# Side-chain swaps in a nanobody against a GIY-YIG nuclease family protein

Target, a GIY-YIG nuclease family protein from a Betaproteobacteria bacterium: MAHLSTRALAARARAAKRWYVYLILCRRGAIYTGIARNVAVRYAQHVAGTGARYTHANPPSCLLVKFACLNQSEASRMEAAIKRLAASDKRKLVDKTGATVRKLLFG

Starting nanobody, numbered sequentially rather than by an antibody scheme: EVQLVESGGGLVQAGGSLRLSCAASGRTDDIYAMGWFRQAPGKERTFVARIWWDNGNTYYADSVKGRFTISRDNAKNTVYLQMNSLKPEDTAIYYCAAEVFAGSGVLEEYWGQGTQVTVSS

Backbone model:
């Protein structure tokens, strides 16, 4: 295995600055939408009951999907658009790439 | 740019198995996710399975859970789809997809040419 190149180190640095939109399946089938820089850490907070009021009352069952965004502004915009969707339409996003989701939402 | 090359498709009897491979080449130093989609004759392309490159987490369409397994080899930038207990309904062209960050930070989507899987009864 080669060690990390300069390009690989730069890619890791860019990845550390990205924001994500994520969807969580909660008890009774509700879908929670949120944004984070580190989805795994944020999901663990939700599981522990310290993530949000909603997921404290409606514990997570699983992480459905995450979509990478360039920055917080894009993630917030996408989060808001997803939150306006009906639950059935949110569920359909899980089976799509981020590019397809962006096209559907902002198109 | 990024190229995706699928292999492993073919003709198999119901109940059989196949393993698909998809190798990514070119500008592949920042892959976000790879996955498989399929398109049956006369139908829309549908999701099969996805693996996120950062931690190896996976997600499957309900129709394939328990029968298909997605996996990866990070060193080779290759994703695999192990397909067991194949049914005639699994007959489709299987497409590999990848989401890769560009140098600008924009997430770009790439698709392979597809590989045919035919499951006879």
């Amino acid at each position: 295995m080669a060690h990390l190149s300069t390009r690989a180190l730069a890619a890791r640095a860019r990845a550390a600055k990205r924001w994500y939109v994520y969807l969580i399946l909660c008890r009774r089938g509700a879908i929670y939408t949120g944004i984070a820089r580190n989805v795994a850490v944020r999901y663990a907070q939700h599981v522990a009951g310290t993530g949000a009021r909603y997921t404290h009352a409606n514990p997570p069952s699983c992480l459905l999907v995450k979509f990478a965004c360039l920055n917080q502004s894009e993630a917030s915009r996408m989060e808001a658009a997803i939150k306006r969707l009906a639950a059935s339409d949110k569920r359909k996003l899980v089976d799509k790439t981020g590019a397809t989701v962006r096209k559907l939402l902002f198109g | 740019e990024v190229q995706l090359v699928e292999s492993g498709g073919g003709l198999v009897q119901a109940g059989g198995s196949l393993r698909l491979s998809c190798a990514a080449s070119g500008r592949t130093d920042d892959i976000y996710a790879m996955g498989w989609f399929r398109q049956a004759p006369g139908k829309e392309r549908t999701f099969v399975a996805r693996i996120w490159w950062d931690n190896g987490n996976t997600y499957y369409a309900d129709s394939v859970k328990g029968r298909f397994t997605i996996s990866r080899d990070n060193a080779k930038n290759t994703v695999y789809l192990q397909m067991n207990s194949l049914k005639p309904e699994d007959t489709a062209i299987y497409y590999c997809a990848a989401e890769v960050f560009a140098g600008s930070g924009v997430l770009e989507e790439y698709w392979g040419q597809g590989t045919q899987v035919t499951v006879s009864s």

However plausible, the structures and binding effects described here are computed predictions, not measurements.

## Trial 1: Tyr32Pro + Glu99Tyr

For binding, Tyr32Pro + Glu99Tyr is predicted to be severely detrimental, so the starting design remains the template. The binder's Tyr32, in CDR1, rests against target Tyr20, Lys66 and Ala68 and hydrogen-bonds to the Lys66 backbone. Its Glu99, in CDR3, bonds to the backbone of target Gly98. The variant has no reliable pose, and either swap could be responsible.

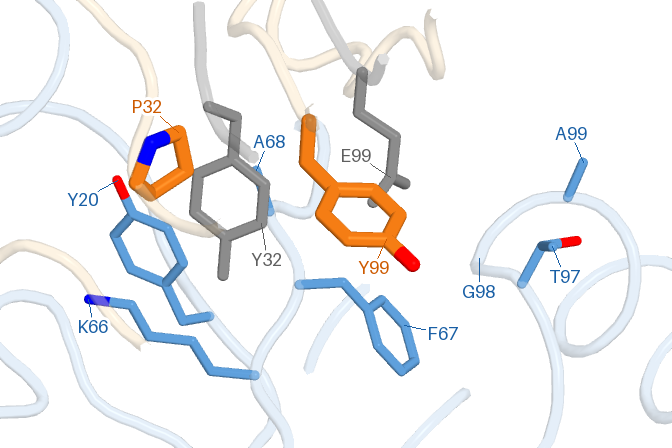
Tyr32Pro + Glu99Tyr near target Tyr20, Lys66, Ala68 and Gly98, with old side chains gray, new ones orange and target residues blue. The close-ups each come from a single predicted structure, whose polar contacts are dashed; the text follows the consensus of the predictions, so the two can differ.

## Trial 2: Tyr32Asn + Asn55Gln

The Tyr32Asn + Asn55Gln variant looks, by prediction, like neither a better nor a worse binder than the template. Asn32 only grazes target Ala68. In CDR2, where Asn55 has no lasting contact, glutamine brushes target Asn38, Ala40 and Lys66. The ring at 32 is apparently dispensable in this pairing.

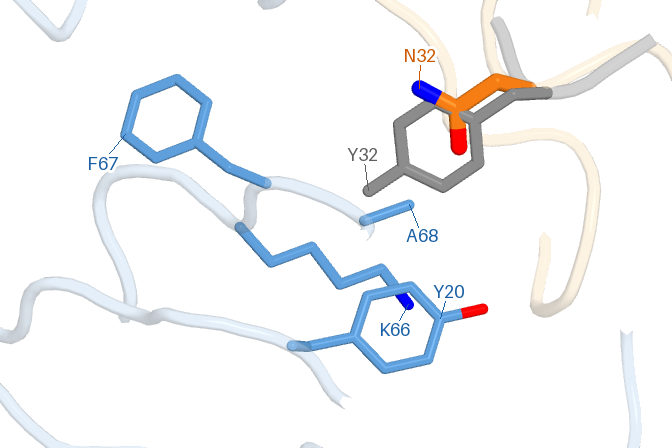
Tyr32Asn beside target Tyr20, Lys66 and Ala68.

## Trial 3: Asp29Glu + Arg50Tyr

The model suggests that Asp29Glu + Arg50Tyr greatly loosens binding. Asp29 in CDR1 only skims target Arg7, whereas Arg50 in CDR2 hydrogen-bonds to the backbone of target Val94 and Lys96. No dependable pose emerges. Losing arginine, whose long side chain offers donors to backbone carbonyls, is the likelier cause.

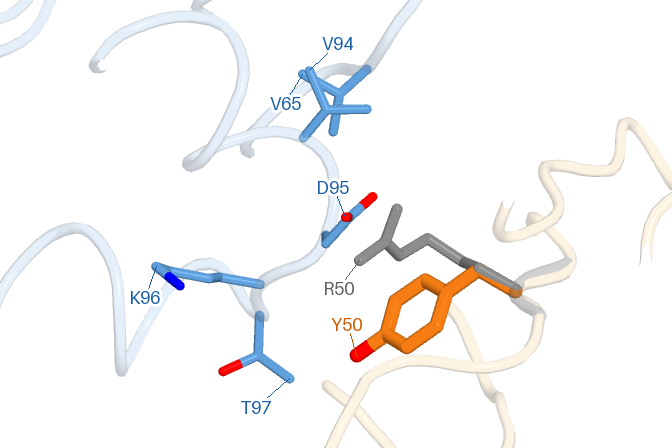
Arg50Tyr, overlaid on the template's pose, near target Val94 and Lys96.

## Trial 4: Asp54Tyr + Val106Leu

With Asp54Tyr + Val106Leu present, the binder's hold is expected to loosen sharply. Asp54 in CDR2 forms a salt bridge with target Lys66, while Val106 in CDR3 scarcely meets target Leu70. The variant's placement is uncertain, but removing the lysine's charged partner plausibly hurts.

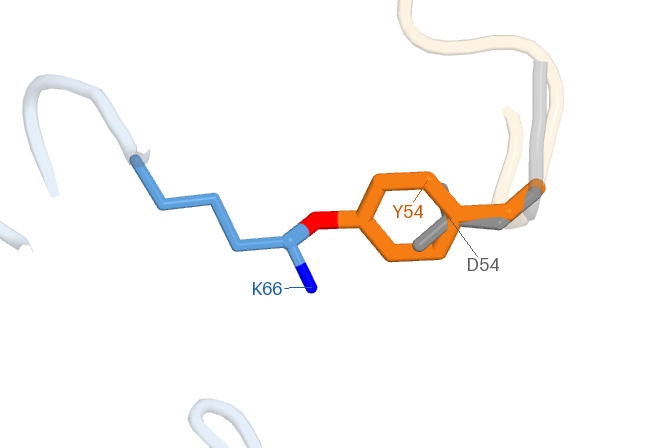
Asp54Tyr beside target Lys66.

## Trial 5: Trp52Asp + Glu99Ser

For Trp52Asp + Glu99Ser, predicted binding strength shrinks drastically, and no convincing pose remains. Aspartate lacks the broad surface that Trp52, in CDR2, lays against target Val65 and Lys66. Serine may be too short to reach the target Gly98 backbone as Glu99 does.

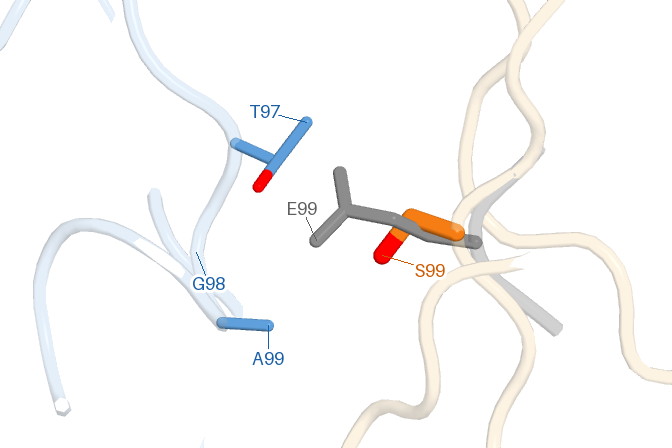
Glu99Ser, overlaid on the template's pose, near target Thr97, Gly98 and Ala99.

## Trial 6: Tyr32Phe + Gly103Asn

Given Tyr32Phe + Gly103Asn, the binder is predicted to bind far better, and this variant becomes the template. Phe32 keeps the packing against target Tyr20, Lys66 and Ala68 but gives up the backbone hydrogen bond. Asn103 in CDR3, like the glycine before it, only brushes target Arg14. A purely nonpolar ring may suit this patch, though the contacts neither explain so large a gain nor assign it to one swap.

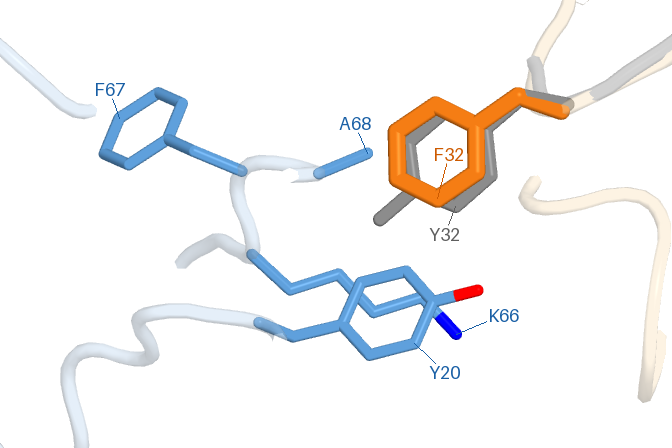
Tyr32Phe against target Tyr20, Lys66 and Ala68.

## Trial 7: Phe32Tyr + Arg50Thr

Phe32Tyr + Arg50Thr is computed to be strongly detrimental to binding, with no trustworthy pose. Tyrosine at 32 is compatible with a settled complex in the starting design, so suspicion falls more on threonine, probably too short to replace Arg50's bond to the target Val94 backbone.

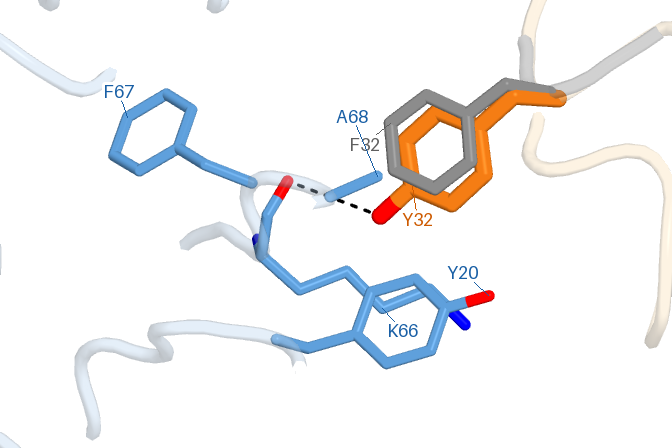
Phe32Tyr beside target Tyr20, Lys66 and Ala68.

## Trial 8: Phe32Arg + Tyr59Ile

The Phe32Arg + Tyr59Ile variant is modeled as a much worse binder than the template. Its pose is unresolved. Arginine would put positive charge near target Lys66 in place of a nonpolar ring, and isoleucine removes the CDR2 ring lying on target Leu64 and Val94. Either could be costly.

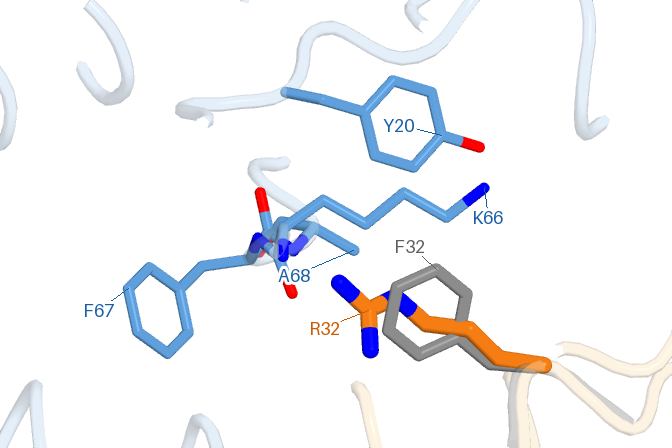
Phe32Arg, overlaid on the template's pose, near target Tyr20, Lys66 and Ala68.

## Trial 9: Phe32Ser + Glu109Gln

The modeled complex suggests that Phe32Ser + Glu109Gln loosens binding substantially. Ser32 retains only a faint touch on target Ala68. Gln109 in CDR3 preserves glutamate's hydrogen bond to target Thr97 and its packing on Thr97 and Ala99. New contacts, including a bond from binder Asp54 to target Tyr20, do not compensate. The lost ring may matter, but Asn32 is tolerated in trial 2, so the lost charge at 109 is also suspect.

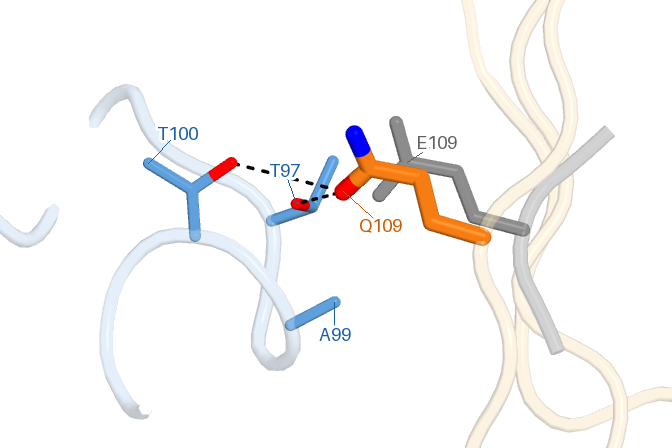
Glu109Gln beside target Thr97, Ala99 and Thr100.

## Trial 10: Asp54Trp + Phe101Glu

Provided Asp54Trp + Phe101Glu is present, the predicted hold weakens severely, and the binder finds no clear position. Tryptophan cannot replace Asp54's salt bridge to target Lys66, and glutamate removes the CDR3 ring resting on target Arg18 and Ala68. As in trial 4, a bulky aromatic at 54 accompanies a large loss.

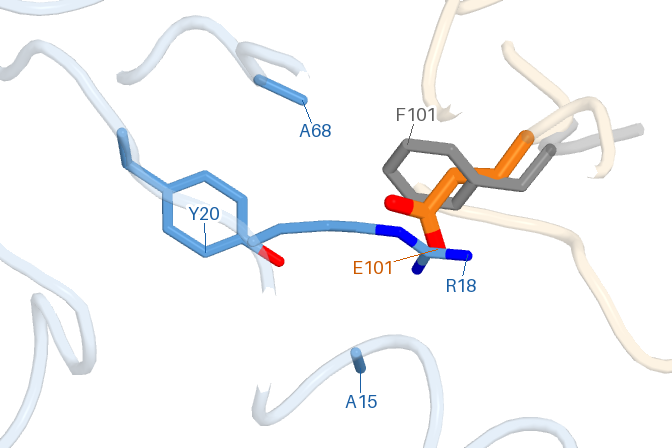
Phe101Glu, overlaid on the template's pose, near target Arg18, Tyr20 and Ala68.

## Trial 11: Trp52Tyr + Asn55Asp

For Trp52Tyr + Asn55Asp, computed binding strength grows, and both swaps enter the template. Where tryptophan leans on target Val65 and Lys66, Tyr52 lies against Lys66 and hydrogen-bonds to its backbone. Position 55 goes from grazing target Ala40 to a salt bridge with the same lysine. Binder Arg50 now packs against target Val65, and binder Glu99 against target Thr97. Engaging both the charge and the backbone of Lys66 plausibly explains the gain.

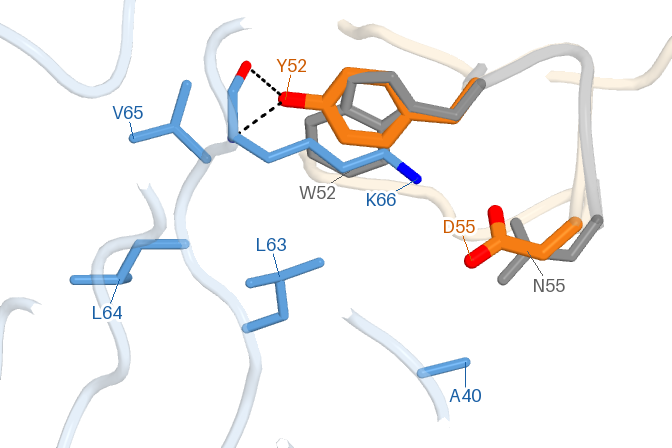
Trp52Tyr + Asn55Asp near target Ala40, Val65 and Lys66.

## Trial 12: Tyr59Thr + Glu109Asp

If given Tyr59Thr + Glu109Asp, the binder is expected to bind about as before, so the template stays. Thr59 keeps contact with target Leu64 but loses Val94. Asp109 holds target Thr97 as glutamate does. Binder Arg50 trades its contacts with target Leu64 and Val65 for a bond to the Lys96 backbone. Both smaller side chains seem acceptable together.

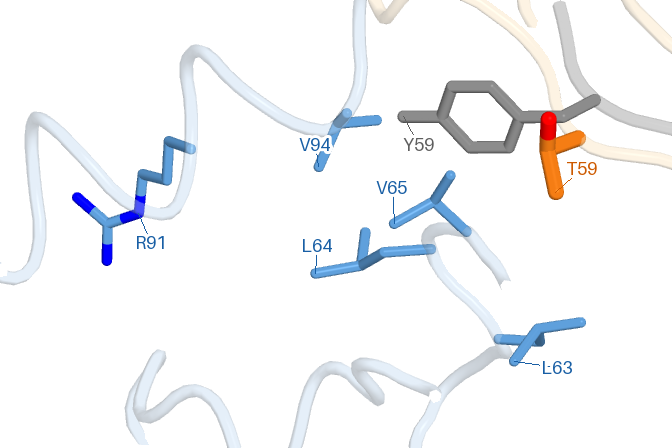
Tyr59Thr near target Leu64 and Val94.

## Trial 13: Tyr59Arg + Phe101Ser

For binding, Tyr59Arg + Phe101Ser is predicted to be roughly neutral and is not retained. Arg59 still lies along target Leu64 and Val94 and adds a salt bridge to Asp95. Ser101 replaces ring packing on target Arg18 and Ala68 with a hydrogen bond to Arg18. Losses elsewhere may offset the new bonds: binder Asp55 releases target Lys66, and binder Arg50 releases target Val65 and Val94.

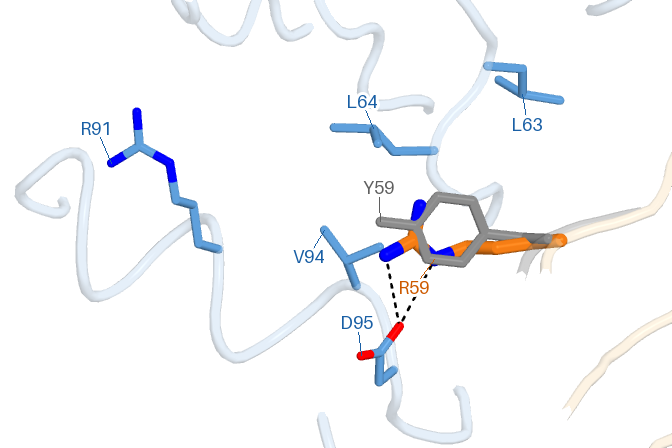
Tyr59Arg near target Leu64, Val94 and Asp95.

## Trial 14: Asp29Tyr + Phe101Tyr

The Asp29Tyr + Phe101Tyr variant looks about equal to the template in predicted binding and is set aside. Asp29 by now has a salt bridge with target Arg7, and tyrosine keeps only the packing there. Tyr101 covers target Arg18 and Ala68 as phenylalanine does. The Arg7 bridge appears expendable.

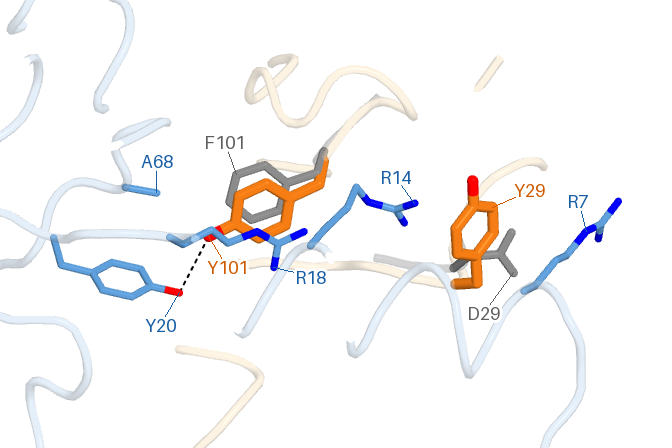
Asp29Tyr + Phe101Tyr near target Arg7, Arg18 and Ala68.

## Trial 15: Asp30Glu + Asn57Met

The model suggests that Asp30Glu + Asn57Met leaves binding much the same, so the template is unchanged. In CDR1, Glu30 keeps aspartate's salt bridge to target Arg18 but loses the one to Arg14 and the contact with Ala11. In CDR2, Met57 settles against target Ala40, Tyr43 and Leu63, where asparagine merely skims Leu63. Added nonpolar contact may balance the lost charge pairing.

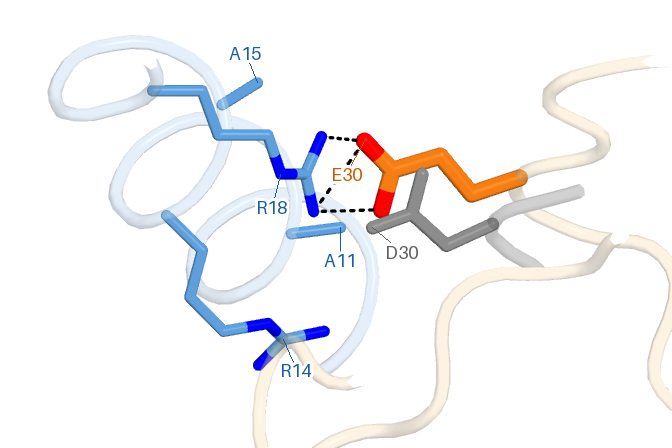
Asp30Glu near target Ala11, Arg14 and Arg18.

## Trial 16: Arg50Leu + Tyr59Ile

With Arg50Leu + Tyr59Ile in place, the modeled hold loosens greatly. Arg50 bonds to the backbone of target Leu64 and Val94 and lies against Val65, whereas leucine makes no persistent contact. Ile59 loses tyrosine's packing and only brushes target Leu63 and Leu64. Since position 59 tolerates threonine and arginine, losing Arg50 is the stronger explanation, although isoleucine also features in the decline in trial 8.

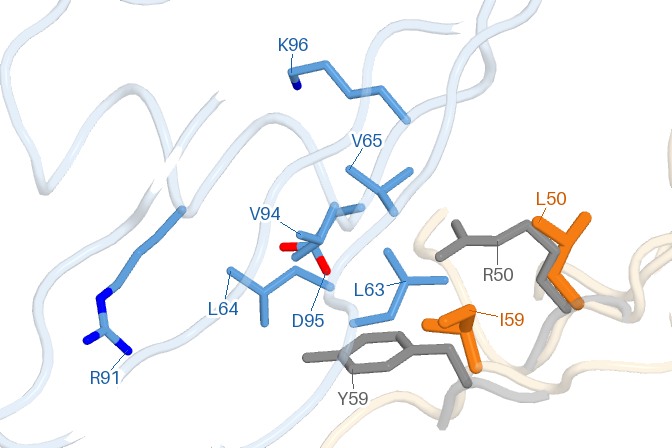
Arg50Leu + Tyr59Ile near target Leu64, Val65 and Val94.

## Trial 17: Tyr52Trp + Asn103Gly

For Tyr52Trp + Asn103Gly, predicted binding strength shrinks. Trp52 regains packing on target Val65 but lacks tyrosine's bond to the Lys66 backbone, and binder Arg50 loses its own Val65 contact. Either residue at 103 only grazes target Arg14. At least one of Tyr52 and Asn103 apparently helps, and the contacts point more to Tyr52.

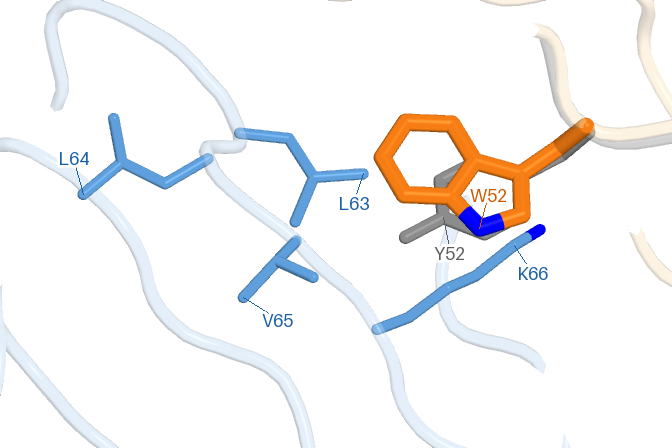
Tyr52Trp beside target Val65 and Lys66.

## Trial 18: Asp29Glu + Glu109Asp

Given Asp29Glu + Glu109Asp, the binder is predicted to bind better, and this becomes the template. Glu29 drops aspartate's salt bridge and packing with target Arg7, while Asp109 preserves the hydrogen bond and packing with target Thr97. Binder Val106 gains packing on target Leu70, but binder Asp30 loses target Ala11 and Arg18. These contacts do not explain the improvement, and neither swap is tested alone.

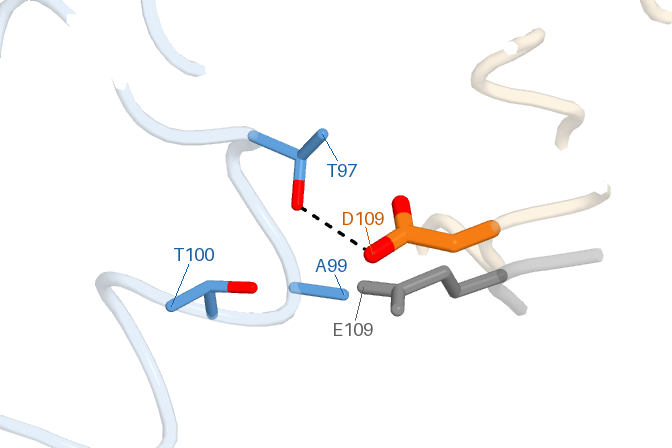
Glu109Asp beside target Thr97, Ala99 and Thr100.

## Trial 19: Glu99Gln + Asp109Leu

Glu99Gln + Asp109Leu is predicted to be highly detrimental to binding and is not adopted. It removes the CDR3 carboxylates that sit against target Thr97, with Glu99 bonding to the target Gly98 backbone and Asp109 to Thr97 itself. No credible pose results. Leucine's side chain cannot hydrogen-bond, and glutamine is a weaker acceptor than glutamate, so both may contribute.

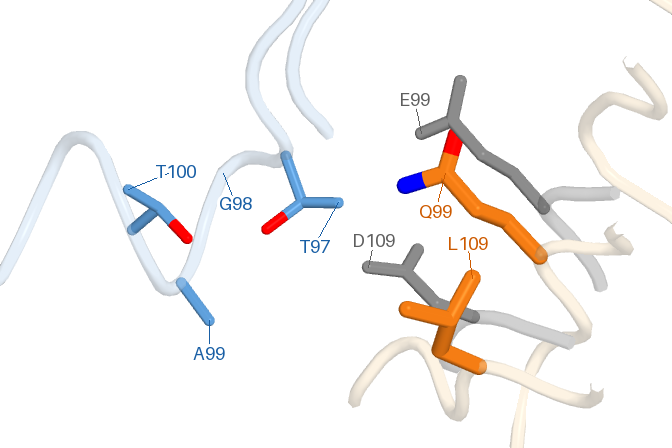
Glu99Gln + Asp109Leu near target Thr97, Gly98 and Ala99.

## The resulting design and what the target favors

The best design is the trial 18 variant, carrying Asp29Glu + Tyr32Phe + Trp52Tyr + Asn55Asp + Gly103Asn + Glu109Asp. It has a confidently modeled interface and is predicted to bind far better than the starting nanobody.

Final sequence: EVQLVESGGGLVQAGGSLRLSCAASGRTEDIFAMGWFRQAPGKERTFVARIYWDDGNTYYADSVKGRFTISRDNAKNTVYLQMNSLKPEDTAIYYCAAEVFANSGVLEDYWGQGTQVTVSS

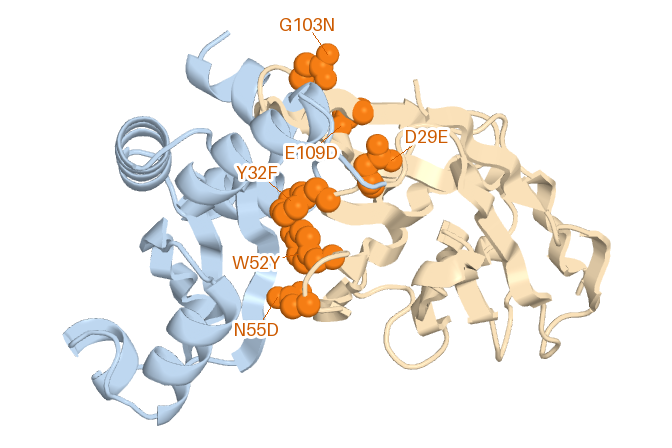
The whole final complex, with the target pale blue, the binder pale orange and side chains that differ from the start as orange spheres.

The predictions favor surrounding target Lys66, on its strand, with acids and rings. Binder Asp54 and Asp55 pair with its charge, Tyr52 bonds to its backbone, and Phe32 packs against it and target Tyr20. They also favor binder Arg50 for reaching the backbone of target Leu64 and Val94, and acids at 99 and 109 for the target's Thr97 and Gly98.

Binder positions 29, 30, 57, 59 and 101 look more forgiving, accepting polar or nonpolar replacements in some pairings. In the final model, Tyr59 covers target Leu64 and Val94, Phe101 covers target Arg18 and Ala68, and the Asn103 backbone bonds to target Arg14.

The predictions argue against replacing Arg50, putting bulky aromatics at 54, or removing the acids at 99 and 109. Isoleucine at 59 and proline, arginine or serine at 32 also appear only in much weaker predicted binders. Every trial pairs two swaps, so these preferences remain inferences.